# Minibinder substitutions against a fatty acid metabolism regulator

The target was the fatty acid metabolism regulator protein from Planctomycetota.

Target sequence: MNWQRARRPEQKAERISTILDAAAELLDDNEYDTISMRDVAKRAGLGKASLYHYFKTKEEVFLALYREELERWLETVTTGLGRLRKPTPTRVAEMLTSALQRHQRFCRLMVLFAAVLERNLSQAFLVEFKRSLLEPAEAFAGTIQSVTPHFSIEDAKDFAFQHHALVAGLWPIAHPSPQVESVLQALEFQGFRTEFAPLLTRSFINLLSPID

Starting binder: MNKEEIEKVLELAKEIFEEFANRFKGYYARIIRTYYRAIARYVERVAGDKEISVEELKRLMYEALERSRGYDGEGDIYDIAKELVEEVKKRIS

The predicted pose of the binder on its target:
């Protein structure tokens, strides 16, 4: 191995890591639409021009963060499901829900993904980004199939899309605005309250269970 | 190559990728490890319990990297992952 060739990519990767950490911290504490490239640069300790050397748009930054969070989540899922000695729809659903609860930033990024993050991108960036998702997507579907014996690979792929869609849909409903939360405190509106994990788990059980 | 032989190659690959990654910190180390995990996941899934040739195993390792290309942006660390796979290939030939 030629370690001299590795040093320049490492320096670039460390700067990218600083930028992504800043973006993550900002997303944890702020609404996406209120975050600017200036905010990211300031939090990263960089000049705005320096940030633009690495990322052309805010969406590029947060898609890079999405890809990092996807990998962390996928590792949790593949490890957790791989430890199930006799998987059932309930045990698989509980593991999937647990993984999402441990990766709340990934949940937030899934909400933003197709509707917000895939705009303002060059075609070249979008092609490269989509290419980077091929193996992880296949890995997730394959892992689902491996613990769900009655699924074809197409059933597992459908479930993978449904999984992400449910997270993207349920996360905002379970985390309403302060104004909506205030209204939902009244007893008459308790039926509109929902908790992310229990509803998500029931939904996964239904999707993973054999059809009679 | 049977499943046990494939698993031994993946353990060798893990050692090679980890040795390289452990010399660094942060994002760089994470990306290197991620490329190894992509290889392991892909090879195990595609090969399953089938017997495959050494040449097919080598092809699958590169195919996994290609399907993850762009993970680190411009792909500089991707090129390093390809070099680490070359080291794995040398040791199984």
């Amino acid at each position: 191995m030629n370690w001299q060739r590795a040093r320049r990519p490492e320096q670039k990767a460390e700067r990218i890591s600083t930028i992504l950490d800043a973006a993550a911290e900002l997303l944890d504490d702020n609404e996406y639409d209120t975050i600017s490239m200036r905010d990211v640069a300031k939090r990263a300790g960089l000049g705005k021009a320096s940030l633009y050397h690495y990322f052309k748009t805010k969406e590029e930054v947060f898609l890079a963060l999405y890809r990092e969070e996807l990998e962390r989540w996928l590792e949790t899922v593949t490890t957790g499901l791989g430890r199930l000695r006799k998987p059932t729809p309930t045990r698989v659903a509980e593991m999937l829900t647990s993984a999402l609860q441990r990766h709340q930033r990934f949940c937030r990024l899934m909400v933003l993904f197709a509707a917000v993050l895939e705009r303002n991108l060059s075609q070249a960036f979008l092609v490269e980004f989509k290419r980077s998702l091929l193996e992880p997507a296949e890995a997730f579907a394959g892992t689902i199939q491996s613990v769900t014996p009655h699924f074809s690979i197409e059933d597992a792929k459908d479930f993978a899309f449904q999984h992400h869609a449910l997270v993207a849909g349920l996360w905002p409903i379970a985390h309403p605005s302060p104004q909506v939360e205030s209204v939902l405190q009244a007893l008459e509106f308790q039926g509109f309250r929902t908790e992310f994990a229990p509803l998500l788990t029931r939904s996964f059980i239904n999707l993973l269970s054999p059809i009679d | 190559m049977n499943k046990e032989e494939i698993e031994k190659v993946l353990e060798l690959a893990k050692e090679i990728f980890e040795e390289f990654a452990n010399r660094f910190k942060g994002y760089y180390a994470r990306i290197i490890r991620t490329y190894y995990r992509a290889i392991a996941r892909y090879v195990e899934r595609v090969a399953g319990d089938k017997e495959i040739s050494v040449e097919e195993l080598k092809r699958l390792m590169y195919e996994a990297l290609e399907r993850s290309r762009g993970y680190d942006g411009e792909g500089d660390i991707y090129d390093i992952a390809k070099e680490l796979v070359e080291e794995v290939k040398k040791r199984i030939s």

All structures and binding outcomes here were computed, and none was measured.

## Trial 1: T34F, G70F, Y71F

The binder's Thr34 lay against target Glu71, its Gly70 grazed target Glu128 and Ser132, and its Tyr71 rested on target Arg67 and Glu68. Predicted effect of the three substitutions on binding: sharply upward. This became the baseline.

Phe34 kept the Glu71 contact, and Phe70 lay across target Arg67 and Glu71. Phe71 settled among target Ile16, Phe55, Ala64 and Phe125, while binder residues 68 and 69 gained backbone hydrogen bonds to target Arg67. Burying a ring in that hydrophobic pocket plausibly helped, although the substitutions were not tested separately.

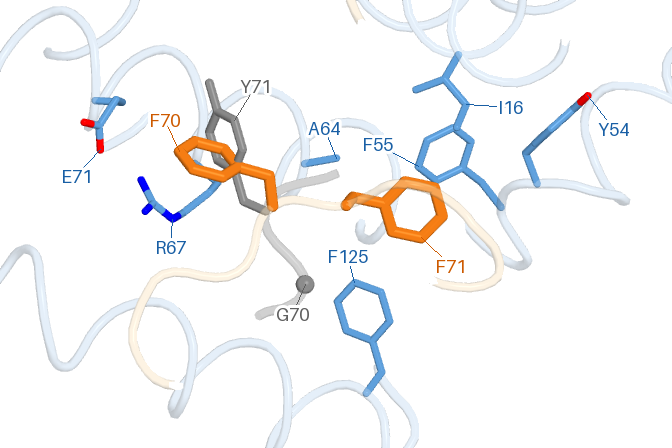
Y71F and G70F near target Ile16, Phe55, Arg67 and Phe125, with the old binder overlaid on the new pose (old side chains gray, new orange, target residues blue). The close-ups each come from a single predicted structure, whose polar contacts are dashed; the text goes by what most predictions agree on, which may be fewer bonds.

## Trial 2: D72G, I77L

The binder's loop residue Asp72 and its Ile77, in helix 4, only brushed target Ile16 and Ala13, respectively. The models suggested that the pair may render the binder less potent than the baseline.

Gly72 skimmed target Tyr54 and Phe55, and Leu77 made no lasting contact. The binder's Tyr28 and Arg69 lost hydrogen bonds to the target, perhaps because glycine loosened the loop.

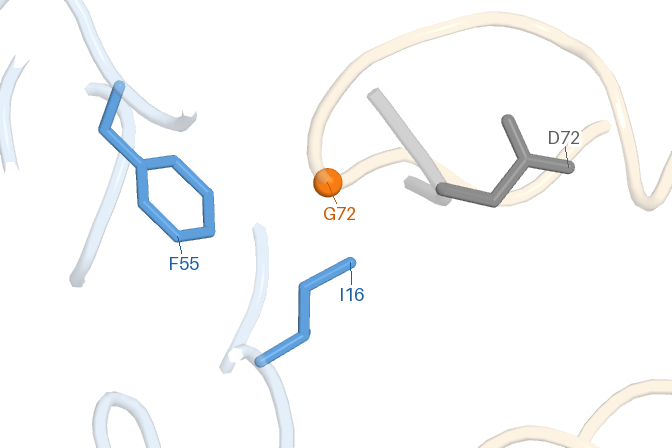
D72G near target Ile16 and Phe55.

## Trial 3: F20K, R37Q, F71H

The binder's Phe20 covered target Trp3 and Ala6, its Arg37 leaned on target Glu75, and its Phe71 filled the pocket. Introducing these substitutions lowered the predicted affinity.

Lys20 disengaged, and Gln37 was only marginally in contact. His71 still met target Phe55 and Phe125 and hydrogen-bonded to the Tyr54 backbone, but lost Ile16 and Ala64. The added bond probably could not repay the hydrophobic contact lost at positions 20 and 71.

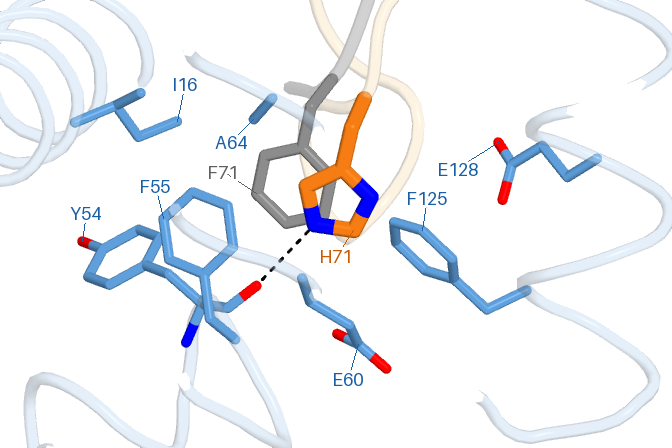
F71H among target Ile16, Tyr54, Phe55 and Phe125.

## Trial 4: F71T, G73A

Beside the binder's pocket-filling Phe71, its Gly73 lightly touched target Ile16. Direction of predicted binding with both replaced: steeply downward.

Thr71 had no stable target contact, and Ala73 only grazed target Lys12, Ile16 and Tyr54. Threonine was probably too short to fill the pocket, though alanine may also have constrained the loop.

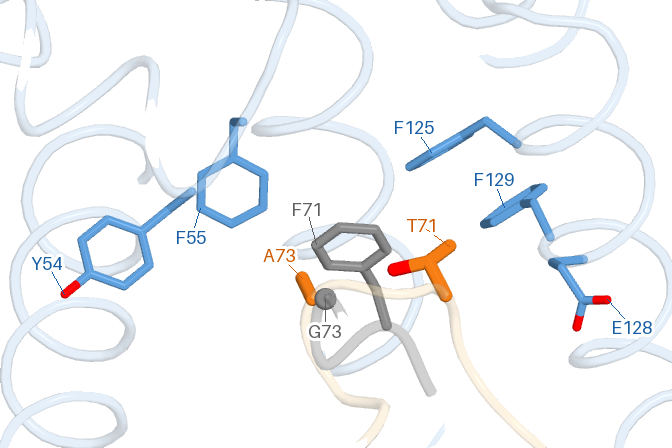
F71T and G73A near target Tyr54, Phe55 and Phe125, with the old binder overlaid on the new pose.

## Trial 5: A64K, E83D

The binder's Ala64, in helix 3, and Glu83, in helix 4, had only glancing contacts with target Glu135 and Met1, respectively. By prediction, this pair may leave the binder far less potent than the baseline.

Neither new residue could be placed reliably against the target. The slight original contacts did not explain so large a loss.

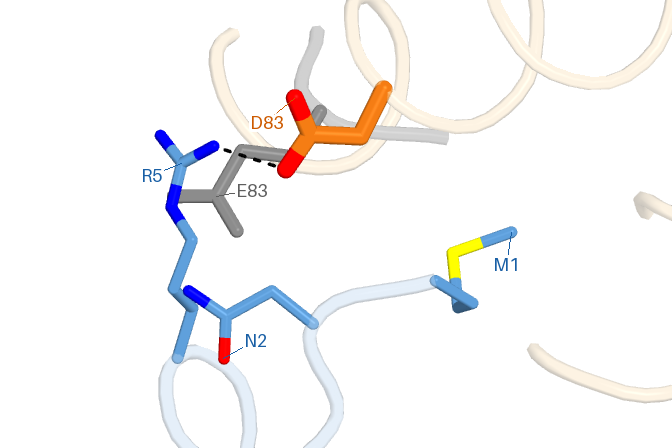
E83D near target Met1, Asn2 and Arg5.

## Trial 6: S68V, D76S, L84F

The binder's Ser68 touched target Glu135 and made a backbone hydrogen bond to target Arg67. Its Asp76 met target Pro9 and formed a salt bridge with Lys12, and its Leu84 lay on target Met1. Introducing the three substitutions greatly reduced the computed affinity.

Val68 kept serine's contacts and added target Pro136, and Phe84 stayed on Met1. Ser76 retained Pro9 but had no charge to pair with Lys12. Losing that salt bridge, along with binder Arg69's backbone bond, may account for the drop.

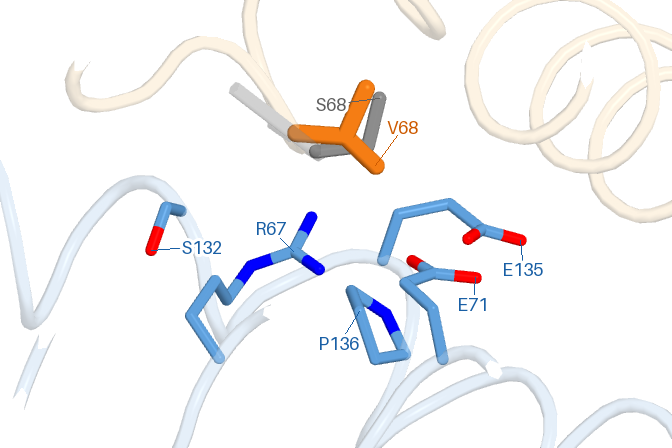
S68V near target Arg67, Glu135 and Pro136.

## Trial 7: R23N, R37G

The binder's Arg23, in helix 1, rested on target Trp3, and its Arg37, in helix 2, on target Glu75. Predicted effect on binding: upward. Both substitutions were carried into the new baseline.

Asn23 kept Trp3, while Gly37 made no lasting contact, so arginine appeared dispensable at both sites. The binder's Arg45 gained target Ala139 and a salt bridge to Glu135, and its Glu83 met target Arg5. That bridge had also appeared in weaker variants, so the contacts did not clearly explain the gain.

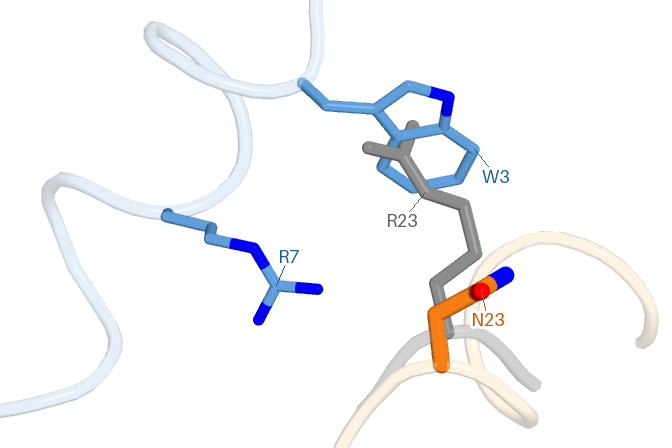
R23N near target Trp3 and Arg7.

## Trial 8: R30K, F70I

The binder's Arg30 formed a salt bridge with target Glu68, close to the like-charged Arg72. Its Phe70 spanned target Arg67 and Glu71. These substitutions may, according to the models, make the binder less potent than the baseline.

Lys30 lost the bridge despite keeping the charge, and Ile70 touched only Arg67. Binder Tyr27 also left target Ile16 and Leu20. Arginine's reach and the breadth of an aromatic ring may both have mattered.

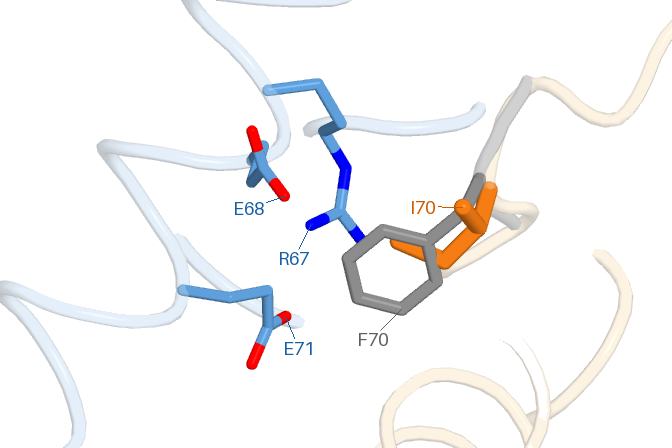
F70I near target Arg67, Glu68 and Glu71.

## Trial 9: R45Q, F70D, E74D

The binder's Arg45 bridged target Glu135 and Glu138, its Phe70 covered target Arg67 and Glu71, and its Glu74 brushed target Lys12. Introducing these changes cut the predicted affinity severely.

The modelled complex was too uncertain to assign contacts. Removing a positive charge beside the target's glutamates and adding a negative one near its Glu71 were both plausible causes.

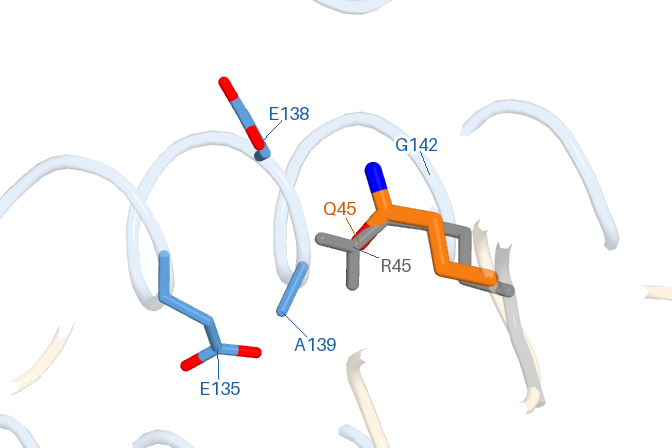
R45Q near target Glu135, Glu138 and Ala139, with the variant overlaid on the earlier pose.

## Trial 10: R67V, E74M, I80T

The binder's Arg67, in helix 3, lay along target Leu134 and Glu135, with a backbone hydrogen bond to Glu135 and a salt bridge to Glu138. Its Glu74 grazed target Lys12, and its Ile80 grazed target Arg5, Ala6 and Pro9. Direction of computed binding: strongly downward.

No dependable binding arrangement emerged. R67V was the likeliest cause, since valine has neither arginine's length nor its charge.

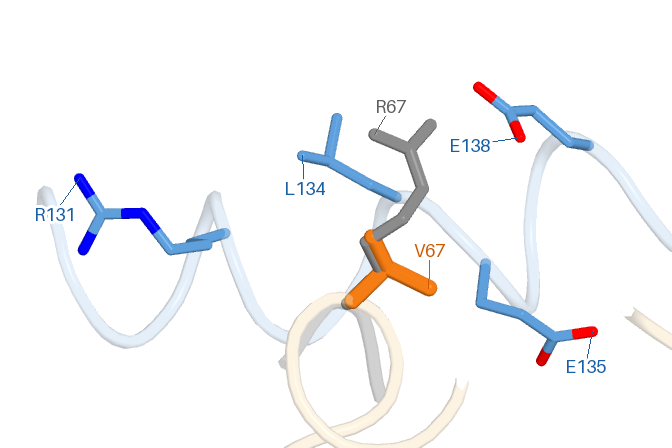
R67V near target Leu134, Glu135 and Glu138, with the variant overlaid on the earlier pose.

## Trial 11: F34D, A38V

In helix 2, the binder's Phe34 sat against target Glu71 and its Ala38 just reached target Glu135. The predictions indicated that the pair may render the binder less potent than the baseline.

Asp34 formed a salt bridge with target Arg72 but sat near the like-charged Glu75, and Val38 pressed on Glu135. Binder Arg41 lost target Leu74 and approached target Arg67, while binder Phe71 lost Ile16. Repulsion and poorer packing may have outweighed the new bridge.

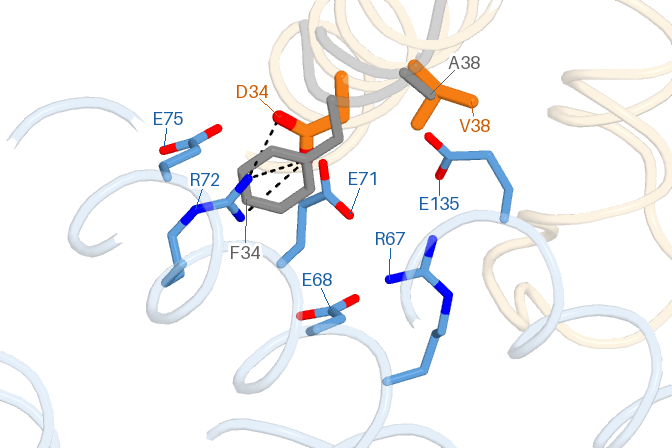
F34D and A38V near target Glu71, Arg72, Glu75 and Glu135.

## Trial 12: F24Y, R67N, S68D

The binder's Phe24 contacted target Trp3, Ala6, Arg7 and Glu10. Its Arg67 held target Leu134, Glu135 and Glu138, and its Ser68 made a backbone bond to the target's Arg67. Introducing this set lowered the expected affinity drastically.

The prediction gave no trustworthy complex. Losing arginine while adding aspartate probably suited the nearby target glutamates poorly, and the effect of Tyr24 could not be separated.

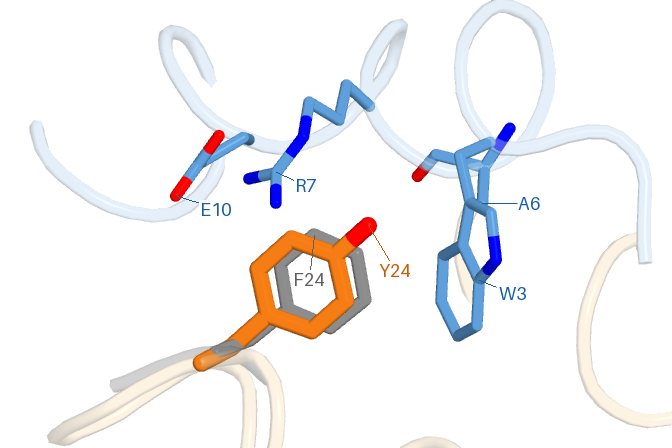
F24Y near target Trp3, Ala6, Arg7 and Glu10, with the variant overlaid on the earlier pose.

## Trial 13: A38S, F70G, D72Y

The binder's Ala38 skimmed target Glu135, its Phe70 lay over target Arg67 and Glu71, and its Asp72 made a backbone hydrogen bond to target Lys12. Predicted effect on binding: far downward.

Ser38 touched Glu135, Gly70 disengaged, and Tyr72 met target Arg67 and Phe125. Binder Phe71 exchanged target Ile16 for Phe129, and binder residues 68 and 69 lost their backbone bonds. The loop seemed to have rearranged, and a ring at 72 apparently could not replace one at 70.

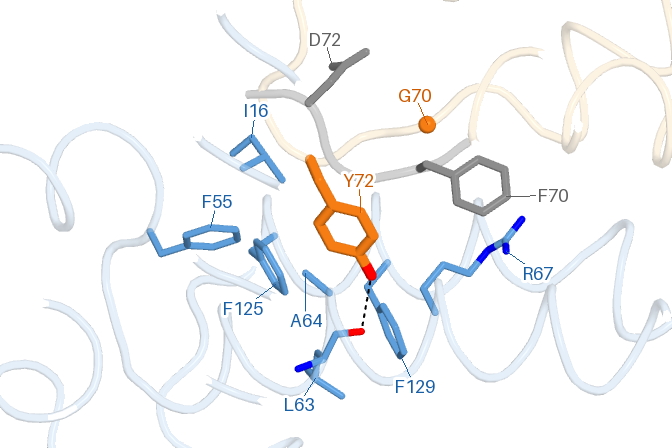
D72Y and F70G near target Phe55, Arg67, Phe125 and Phe129.

## Trial 14: R41V, F70R

The binder's Arg41 formed salt bridges with target Glu71 and Glu135 and touched Leu74. Its Phe70 covered target Arg67 and Glu71. In the models' estimate, replacing both may make the binder much less potent than the baseline.

The binder's placement was unreliable. Valine could not have maintained the salt bridges, and Arg70 may have been repelled by target Arg67.

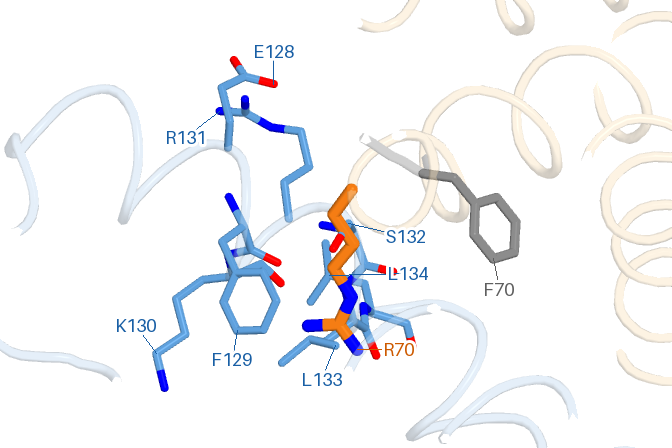
F70R near target residues Glu128 to Leu134, with the variant overlaid on the earlier pose.

## Trial 15: R30Y, R45F, R67A

The binder's Arg30 paired with target Glu68, its Arg45 with target Glu135 and Glu138, and its Arg67 with target Glu138. Introducing these substitutions sharply decreased the modelled affinity.

No credible complex was predicted. Removing all three charges probably left the target's acidic surface without enough partners.

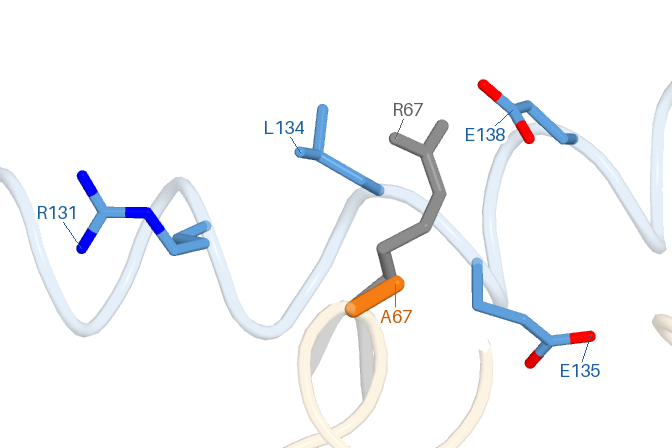
R67A near target Leu134, Glu135 and Glu138, with the variant overlaid on the earlier pose.

## Trial 16: F34P, D76E

The binder's Phe34 rested on target Glu71, and its Asp76 touched target Pro9 and paired with Lys12. Direction of predicted binding: steeply downward.

Pro34 still met Glu71, but Glu76 made no stable contact, and binder Arg69 lost its backbone bond. Proline may have distorted helix 2, and the longer acid may have been poorly positioned for Lys12.

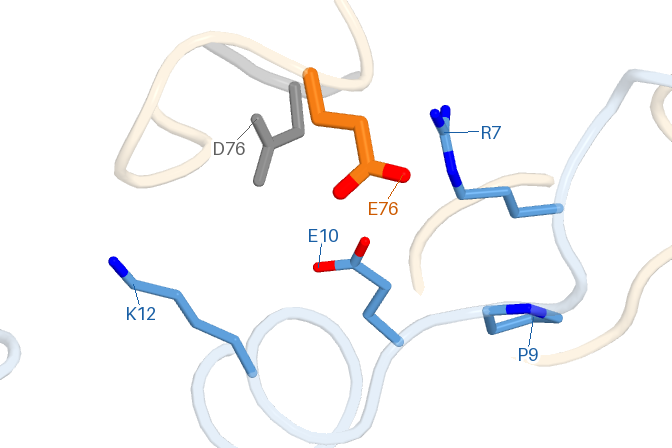
D76E near target Pro9, Glu10 and Lys12.

## What the predictions favor

The best design came from trial 7 and carried R23N, T34F, R37G, G70F and Y71F. It had a confidently modelled interface and was predicted to bind far better than the starting binder.

Final binder: MNKEEIEKVLELAKEIFEEFANNFKGYYARIIRFYYGAIARYVERVAGDKEISVEELKRLMYEALERSRFFDGEGDIYDIAKELVEEVKKRIS

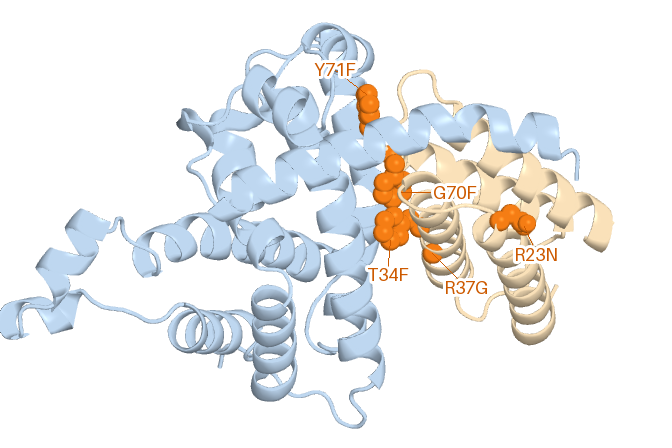
The final complex, with the target pale blue, the binder pale orange and side chains that differ from the start shown as orange spheres.

Every trial combined substitutions, so preferences at single positions remain inferences. The predictions favored phenylalanine at binder position 71, in the pocket of target Ile16, Phe55, Ala64 and Phe125. They also favored it at 70, across target Arg67 and Glu71, and at 34, against Glu71. The binder's Phe20, Phe24, Tyr27 and Tyr28 provided further aromatic contact with the target's N-terminal region, although 27 and 28 were never varied.

The target's Glu68, Glu71, Glu135 and Glu138 were best matched by arginines at binder positions 30, 41, 45 and 67, and its Lys12 by aspartate at 76. Positions 23 and 37 did not need arginine.

The predictions argued against smaller or more polar residues at 70 and 71, aspartate or proline at 34, and removal of the paired arginines. They also disfavored changes that disturbed the backbone bonds from binder residues 68 and 69 to target Arg67. Even charge-preserving swaps, such as R30K and D76E, came with lost salt bridges and weaker predicted binding.